The binder covered a sheet of beta strands on dynein light chain, along with the neighbouring loops. This surface offered backbone groups for strand pairing and a mixture of nonpolar and polar side chains.

Target sequence: MPGQNEKEVVPSKDQQVDAQVKSADMSDEMQQEAIEIAQEAMLKFNIEKDIAQHIKKTFDDRKGPTWHCIVGRNFGSFVTHETKHFIYFYLGHCAILLFKTQ

Starting minibinder, 82 residues: SLVREIRRLLDRLSPSNLKSTLKEVRRLLLENGVSNIFVISLGLEIDEIDDSKIASVESIVYEDKSGKVYVSITWRYKPPNQ

The predicted pose of the binder on its target:
Amino acid sequence: MPGQNEKEVVPSKDQQVDAQVKSADMSDEMQQEAIEIAQEAMLKFNIEKDIAQHIKKTFDDRKGPTWHCIVGRNFGSFVTHETKHFIYFYLGHCAILLFKTQ
Amino acid sequence: SLVREIRRLLDRLSPSNLKSTLKEVRRLLLENGVSNIFVISLGLEIDEIDDSKIASVESIVYEDKSGKVYVSITWRYKPPNQ
Repeated sequence: MPGQNEKEVVPSKDQQVDAQVKSADMSDEMQQEAIEIAQEAMLKFNIEKDIAQHIKKTFDDRKGPTWHCIVGRNFGSFVTHETKHFIYFYLGHCAILLFKTQ
Repeated sequence: SLVREIRRLLDRLSPSNLKSTLKEVRRLLLENGVSNIFVISLGLEIDEIDDSKIASVESIVYEDKSGKVYVSITWRYKPPNQ
């Protein structure tokens, strides 16, 4: 039997960081989309500002403006937001706040 | 106007006055009918925030076409002693 031929030859969830949703005012479908886009951004970028920008731009493009995203390890925030357009979650050690205004 | 009052407070915002600024901004927002407010403070209420643990603050306030005011205040905590 041919050996597994890629570094990821046994596809597993070990390569994706599990999300922990801390608070949300957002549909389940949109929450899952936010998590997936954030996971993608963290694979592409190493700098928190670049990760946040990717998430914001993707949501602006798909859902309409204006989205705001904060990425970091230890931050607090006080925000006003549109109803049903708010999520705060962790991916690993990284906290992600994503919300819409307007 | 609400946006000018909040901007005046935010112009003076620093780590050392974060708690009091958050309390005043919340009061102004609620008094003016803005109630979709969310606070992340590591499980603490605003009154429980310890300003001495805050390394930096950033803020934005603006008004949309309909006159609705939006506020975002973000702060970073100082590194732990570890």

The binder's first and third strands paired with the target segment from N74 to H81, while its second helix lay over target F78. All structures and outcomes here were computed, with no experimental check.

## Variant 1: position 72

Carrying S to N at position 72, the modelled complex appeared about as stable as the starting one. On the third strand, binder S72 had only grazed target F78, V79 and F99. Asparagine settled against F99, but binder T74 lost its hydrogen bond to target S77. Serine stayed.

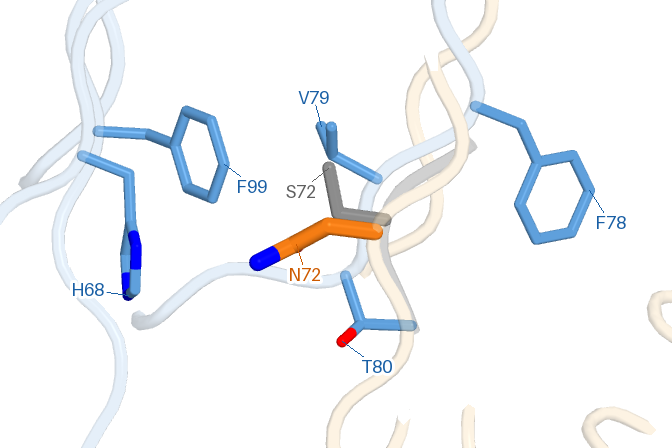
S to N at position 72, with the old side chain gray, the new one orange, and target residues including F78, V79 and F99 blue. The close-ups each come from a single predicted structure, whose polar contacts are dashed; the text goes by what most predictions agree on, which may be fewer bonds.

## Variant 2: positions 37 and 62

The variant with I to V at position 37 and Y to F at position 62 was predicted to bind about as well as the start. Binder residue 37 still touched target F78. On the second strand, phenylalanine rested against target T101 and Q102, without tyrosine's hydrogen bond to T101. Neither replacement was kept.

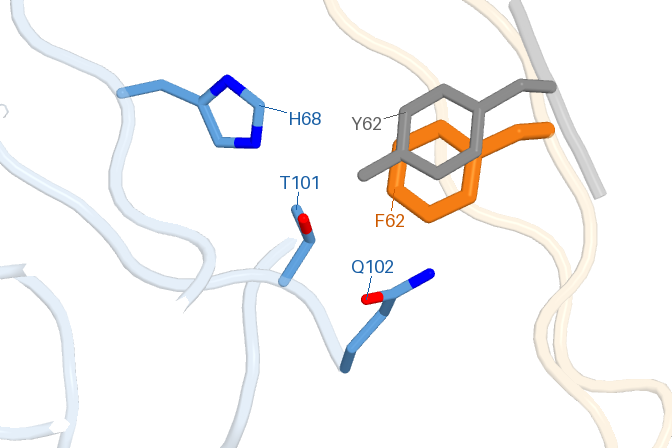
Y to F at position 62, near target H68, T101 and Q102.

## Variant 3: position 29

L to K at position 29 left the binder's predicted stickiness about the same. This helix position traded packing on target F78 for a glancing contact with T80, suggesting that the leucine's contact was dispensable. Lysine was not adopted.

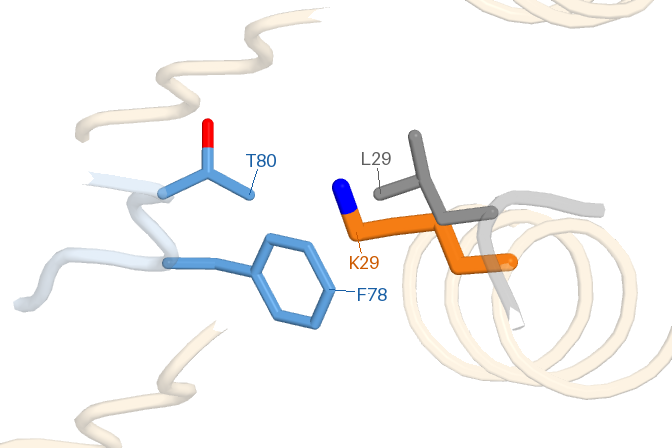
L to K at position 29, near target F78 and T80.

## Variant 4: position 71

With V to I at position 71, the computed complex seemed about as stable as before. Both residues hydrogen-bonded to target T80 through their backbone, which an extra side-chain carbon need not disturb. Valine remained.

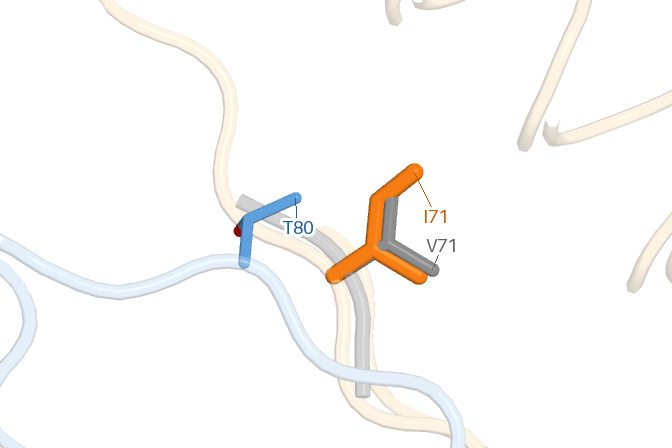
V to I at position 71, beside target T80.

## Variant 5: position 72

The variant with S to I at position 72 was predicted to bind far more tightly than the start. Where serine had hardly reached the target, isoleucine packed against its H68 and F99. A branched, nonpolar side chain suits a strand and probably covered these rings better than serine or asparagine. This became the best design so far.

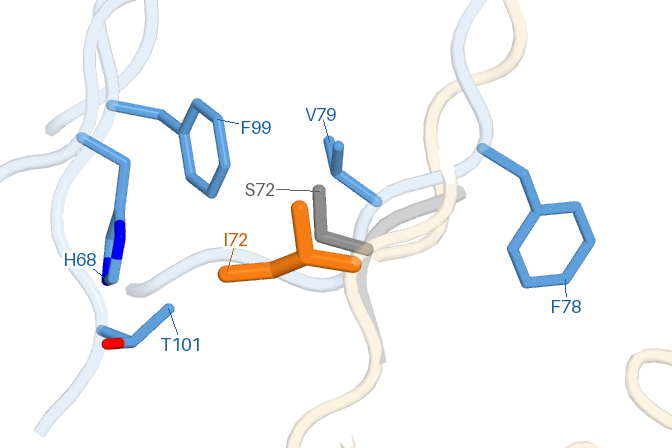
S to I at position 72, near target H68, V79 and F99.

## Variant 6: position 70

Y to H at position 70 made the binder less sticky in the prediction than the best design so far. Histidine still touched target T101 and Q102 but lost tyrosine's hydrogen bond to the Q102 backbone. The smaller ring may have filled the site less well, and tyrosine stayed.

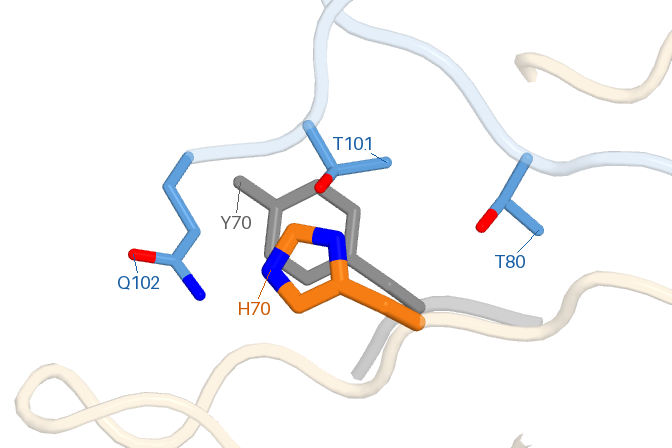
Y to H at position 70, near target T80, T101 and Q102.

## Variant 7: position 62

Carrying Y to N at position 62, the modelled complex appeared about as stable as with the best design so far. Asparagine gave up the contacts with target T101 and Q102, and binder Y70 lost its hydrogen bond to target Q102. That bond alone therefore seemed unlikely to explain the previous result. The replacement was set aside.

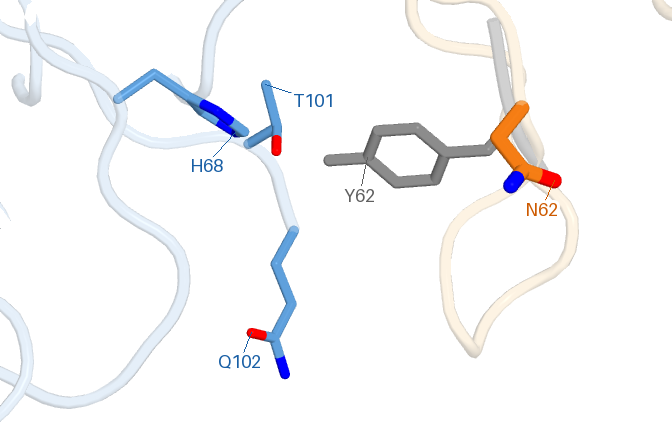
Y to N at position 62, near target H68, T101 and Q102.

## Variant 8: position 72

The variant with I to E at position 72 was expected to bind less tightly than the best design so far. Glutamate touched target V79 and F99 but no longer H68. Placing a charge among nonpolar groups probably cost it favorable contact with water, and isoleucine was retained.

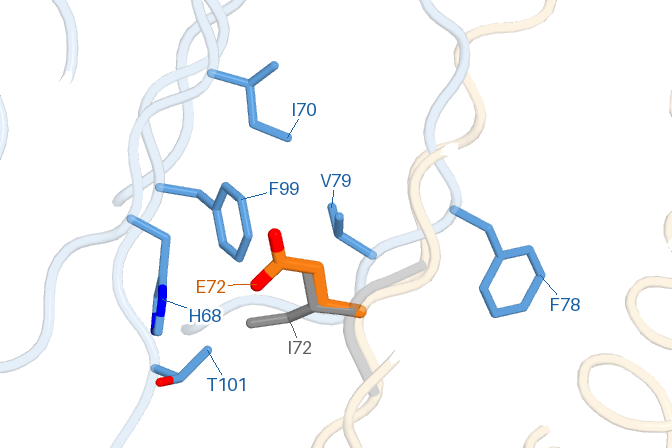
I to E at position 72, near target H68, V79 and F99.

## Variant 9: position 38

F to H at position 38 raised the binder's predicted stickiness. On the first strand, phenylalanine had lain against target S23, F86 and Y88. Histidine kept the F86 contact and the backbone pairing with target V79, while adding hydrogen bonds to target S23 and H81. A polar ring apparently suited this partly polar patch, and it was carried forward.

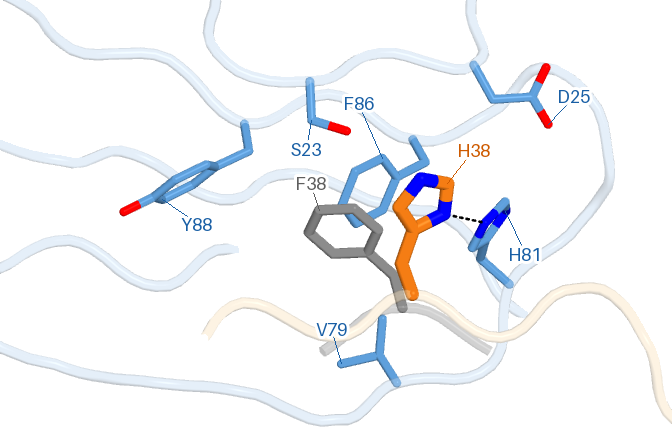
F to H at position 38, near target S23, H81, F86 and Y88.

## Variant 10: positions 62 and 74

With Y to I at position 62 and T to I at position 74, the computed complex appeared more stable than with the best design so far. Binder I62 touched target Q102 but could not hydrogen-bond to T101. Binder I74 added target S77 to threonine's contact with target I70, and binder Y70 gained packing against target E82. Better nonpolar coverage was a plausible cause, but neither replacement was tested alone. Both were kept.

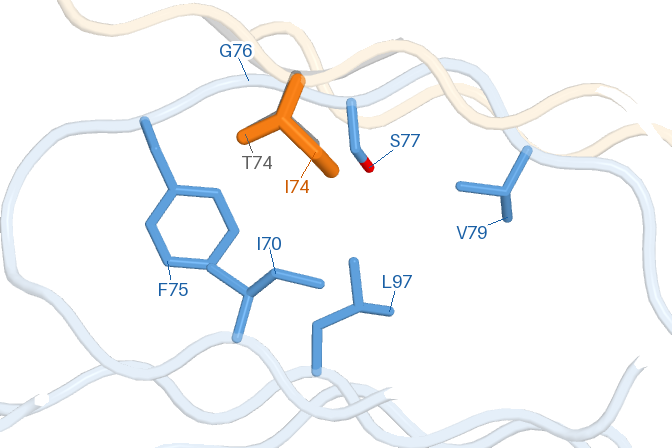
T to I at position 74, near target I70, F75 and S77.

## Variant 11: positions 39 and 75

The variant with V to Y at position 39 and W to N at position 75 was predicted to bind far less tightly than the best design so far. Both original residues had pressed on target F78, and tryptophan also covered target G76 and S77. The variant could not be placed reliably, so its contacts were unknown. Crowding by tyrosine, loss of the broad tryptophan ring, or both may have contributed. Neither was kept.

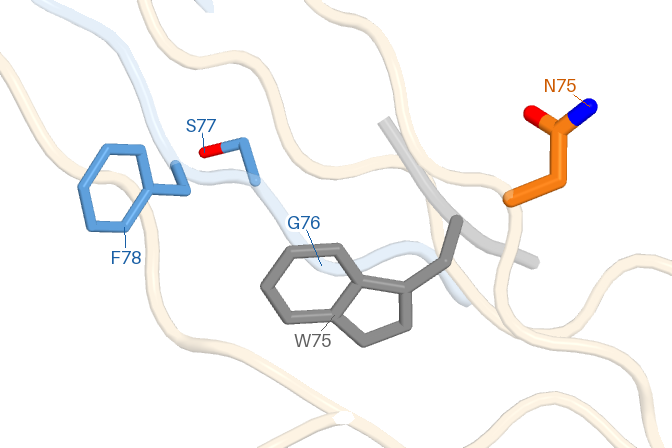
W to N at position 75, with the variant laid onto the earlier design's pose, near target G76, S77 and F78.

## Variant 12: position 76

R to F at position 76 left the modelled binder roughly as sticky as the best design so far. Either side chain leaned on target F75, so the positive charge seemed unnecessary. Arginine stayed.

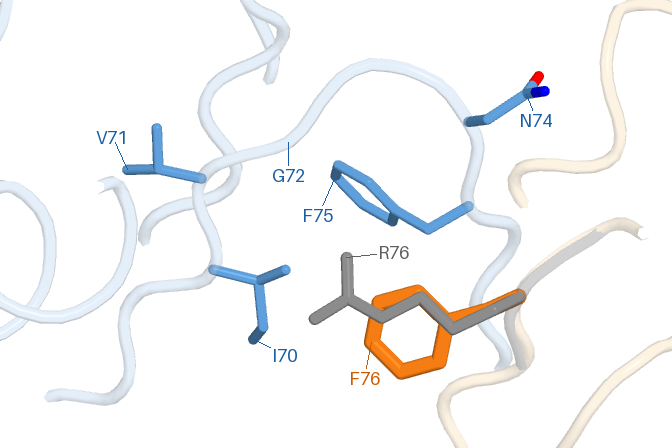
R to F at position 76, near target N74 and F75.

## Variant 13: position 76

Carrying R to T at position 76, the complex showed about the same predicted stability. The shorter threonine only brushed target N74 and F75, and binder Y77 lost its backbone pairing with target N74. This end of the strand seemed tolerant, though the replacement was not adopted.

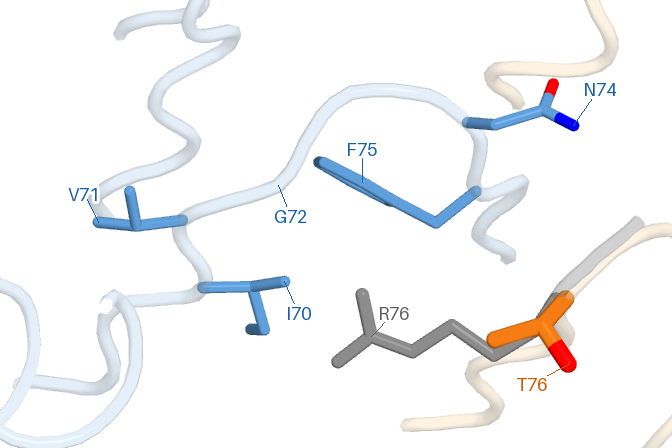
R to T at position 76, near target N74 and F75.

## Variant 14: position 70

The variant with Y to Q at position 70 was expected to bind less tightly than the best design so far. Tyrosine had spanned target E82, T101 and Q102, hydrogen-bonding to E82 and Q102. Glutamine kept only T101 and bonded to target T80 instead. As with histidine, losing the large ring's reach was a likely cause. Tyrosine remained.

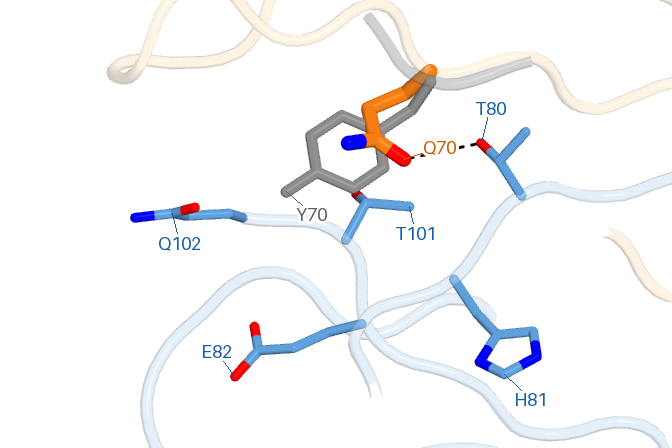
Y to Q at position 70, near target T80, E82, T101 and Q102.

## Variant 15: position 74

I to L at position 74 made little difference to predicted stickiness. Leucine met target I70 and S77 just as isoleucine had, suggesting that either nonpolar shape fitted. Isoleucine stayed.

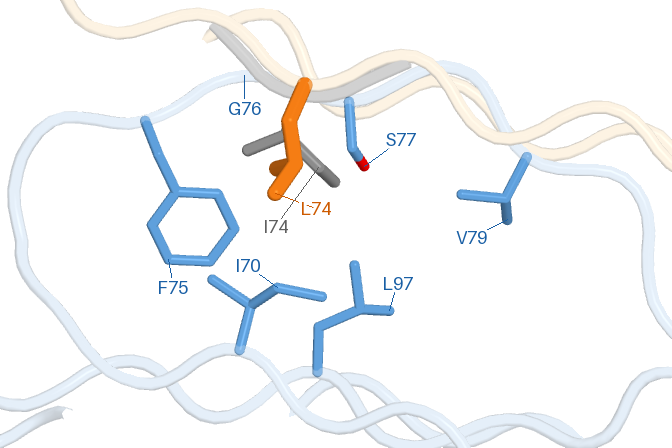
I to L at position 74, near target I70 and S77.

## Variant 16: position 36

With N to H at position 36, the modelled complex appeared about as stable as with the best design so far. This loop residue kept its backbone pairing with target H81 and exchanged a hydrogen bond to target T83 for packing, apparently an even trade. Asparagine was retained.

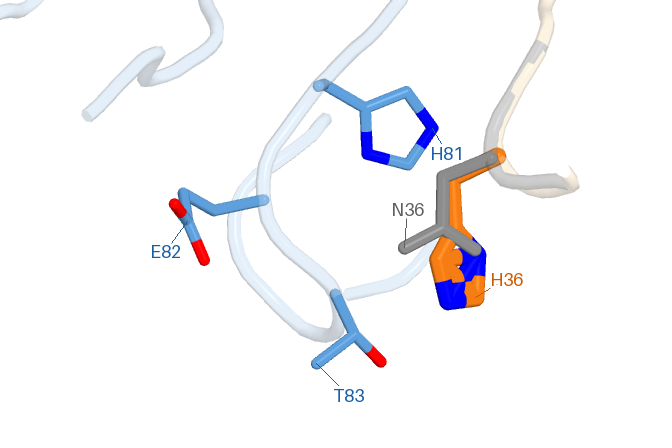
N to H at position 36, near target H81, E82 and T83.

## Variant 17: positions 74 and 75

The variant with I to Y at position 74 and W to H at position 75 was predicted to bind less tightly than the best design so far. Tyrosine kept target I70 but touched target F75 instead of S77. Histidine held on to target G76 while losing S77 and F78. Reduced coverage of that strand may have mattered, though the two effects could not be separated. Both replacements were dropped.

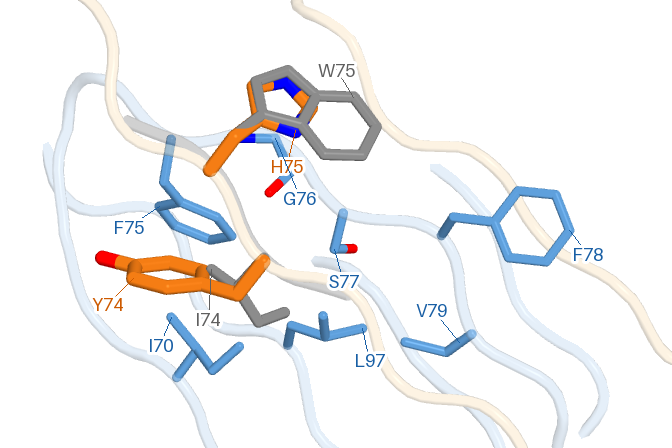
I to Y at position 74 and W to H at position 75, near target I70, F75, G76, S77 and F78.

## Variant 18: position 68

K to R at position 68 left computed stickiness about level with the best design so far. Lysine had formed a salt bridge with target E82, whereas arginine made no lasting contact, so the bridge probably contributed little. Lysine stayed.

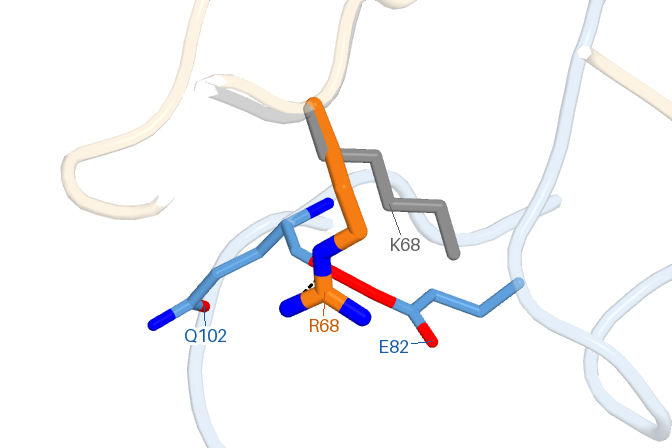
K to R at position 68, near target E82 and Q102.

## What the predictions favored

The best design overall was variant 10, predicted to bind far better than the start. It carried F to H at position 38, Y to I at position 62, S to I at position 72 and T to I at position 74.

Final sequence: SLVREIRRLLDRLSPSNLKSTLKEVRRLLLENGVSNIHVISLGLEIDEIDDSKIASVESIVIEDKSGKVYVIIIWRYKPPNQ

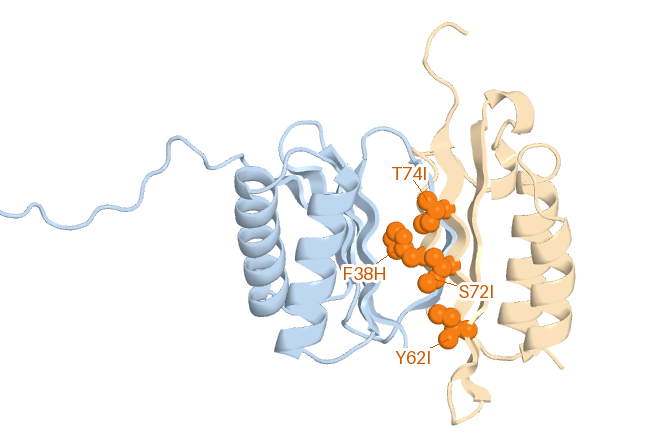
The final complex, with the target pale blue, the binder pale orange and side chains that differ from the start as orange spheres.

The predictions favored a binder that paired two strands with the target backbone and surrounded target F78 with nonpolar side chains. The clearest preference was for isoleucine at binder position 72, against target H68 and F99. Binder position 38 favored a ring able to hydrogen-bond, position 70 favored tyrosine, and position 74 accepted isoleucine or leucine. Binder V39 and W75 seemed worth preserving, although they were only changed alongside another residue.

Binder positions 29, 36, 37, 62, 68, 71 and 76 tolerated the replacements tried. The predictions argued against polar or charged residues at 72, smaller polar residues at 70, and shrinking W75 while putting a bulky tyrosine at 39 or 74.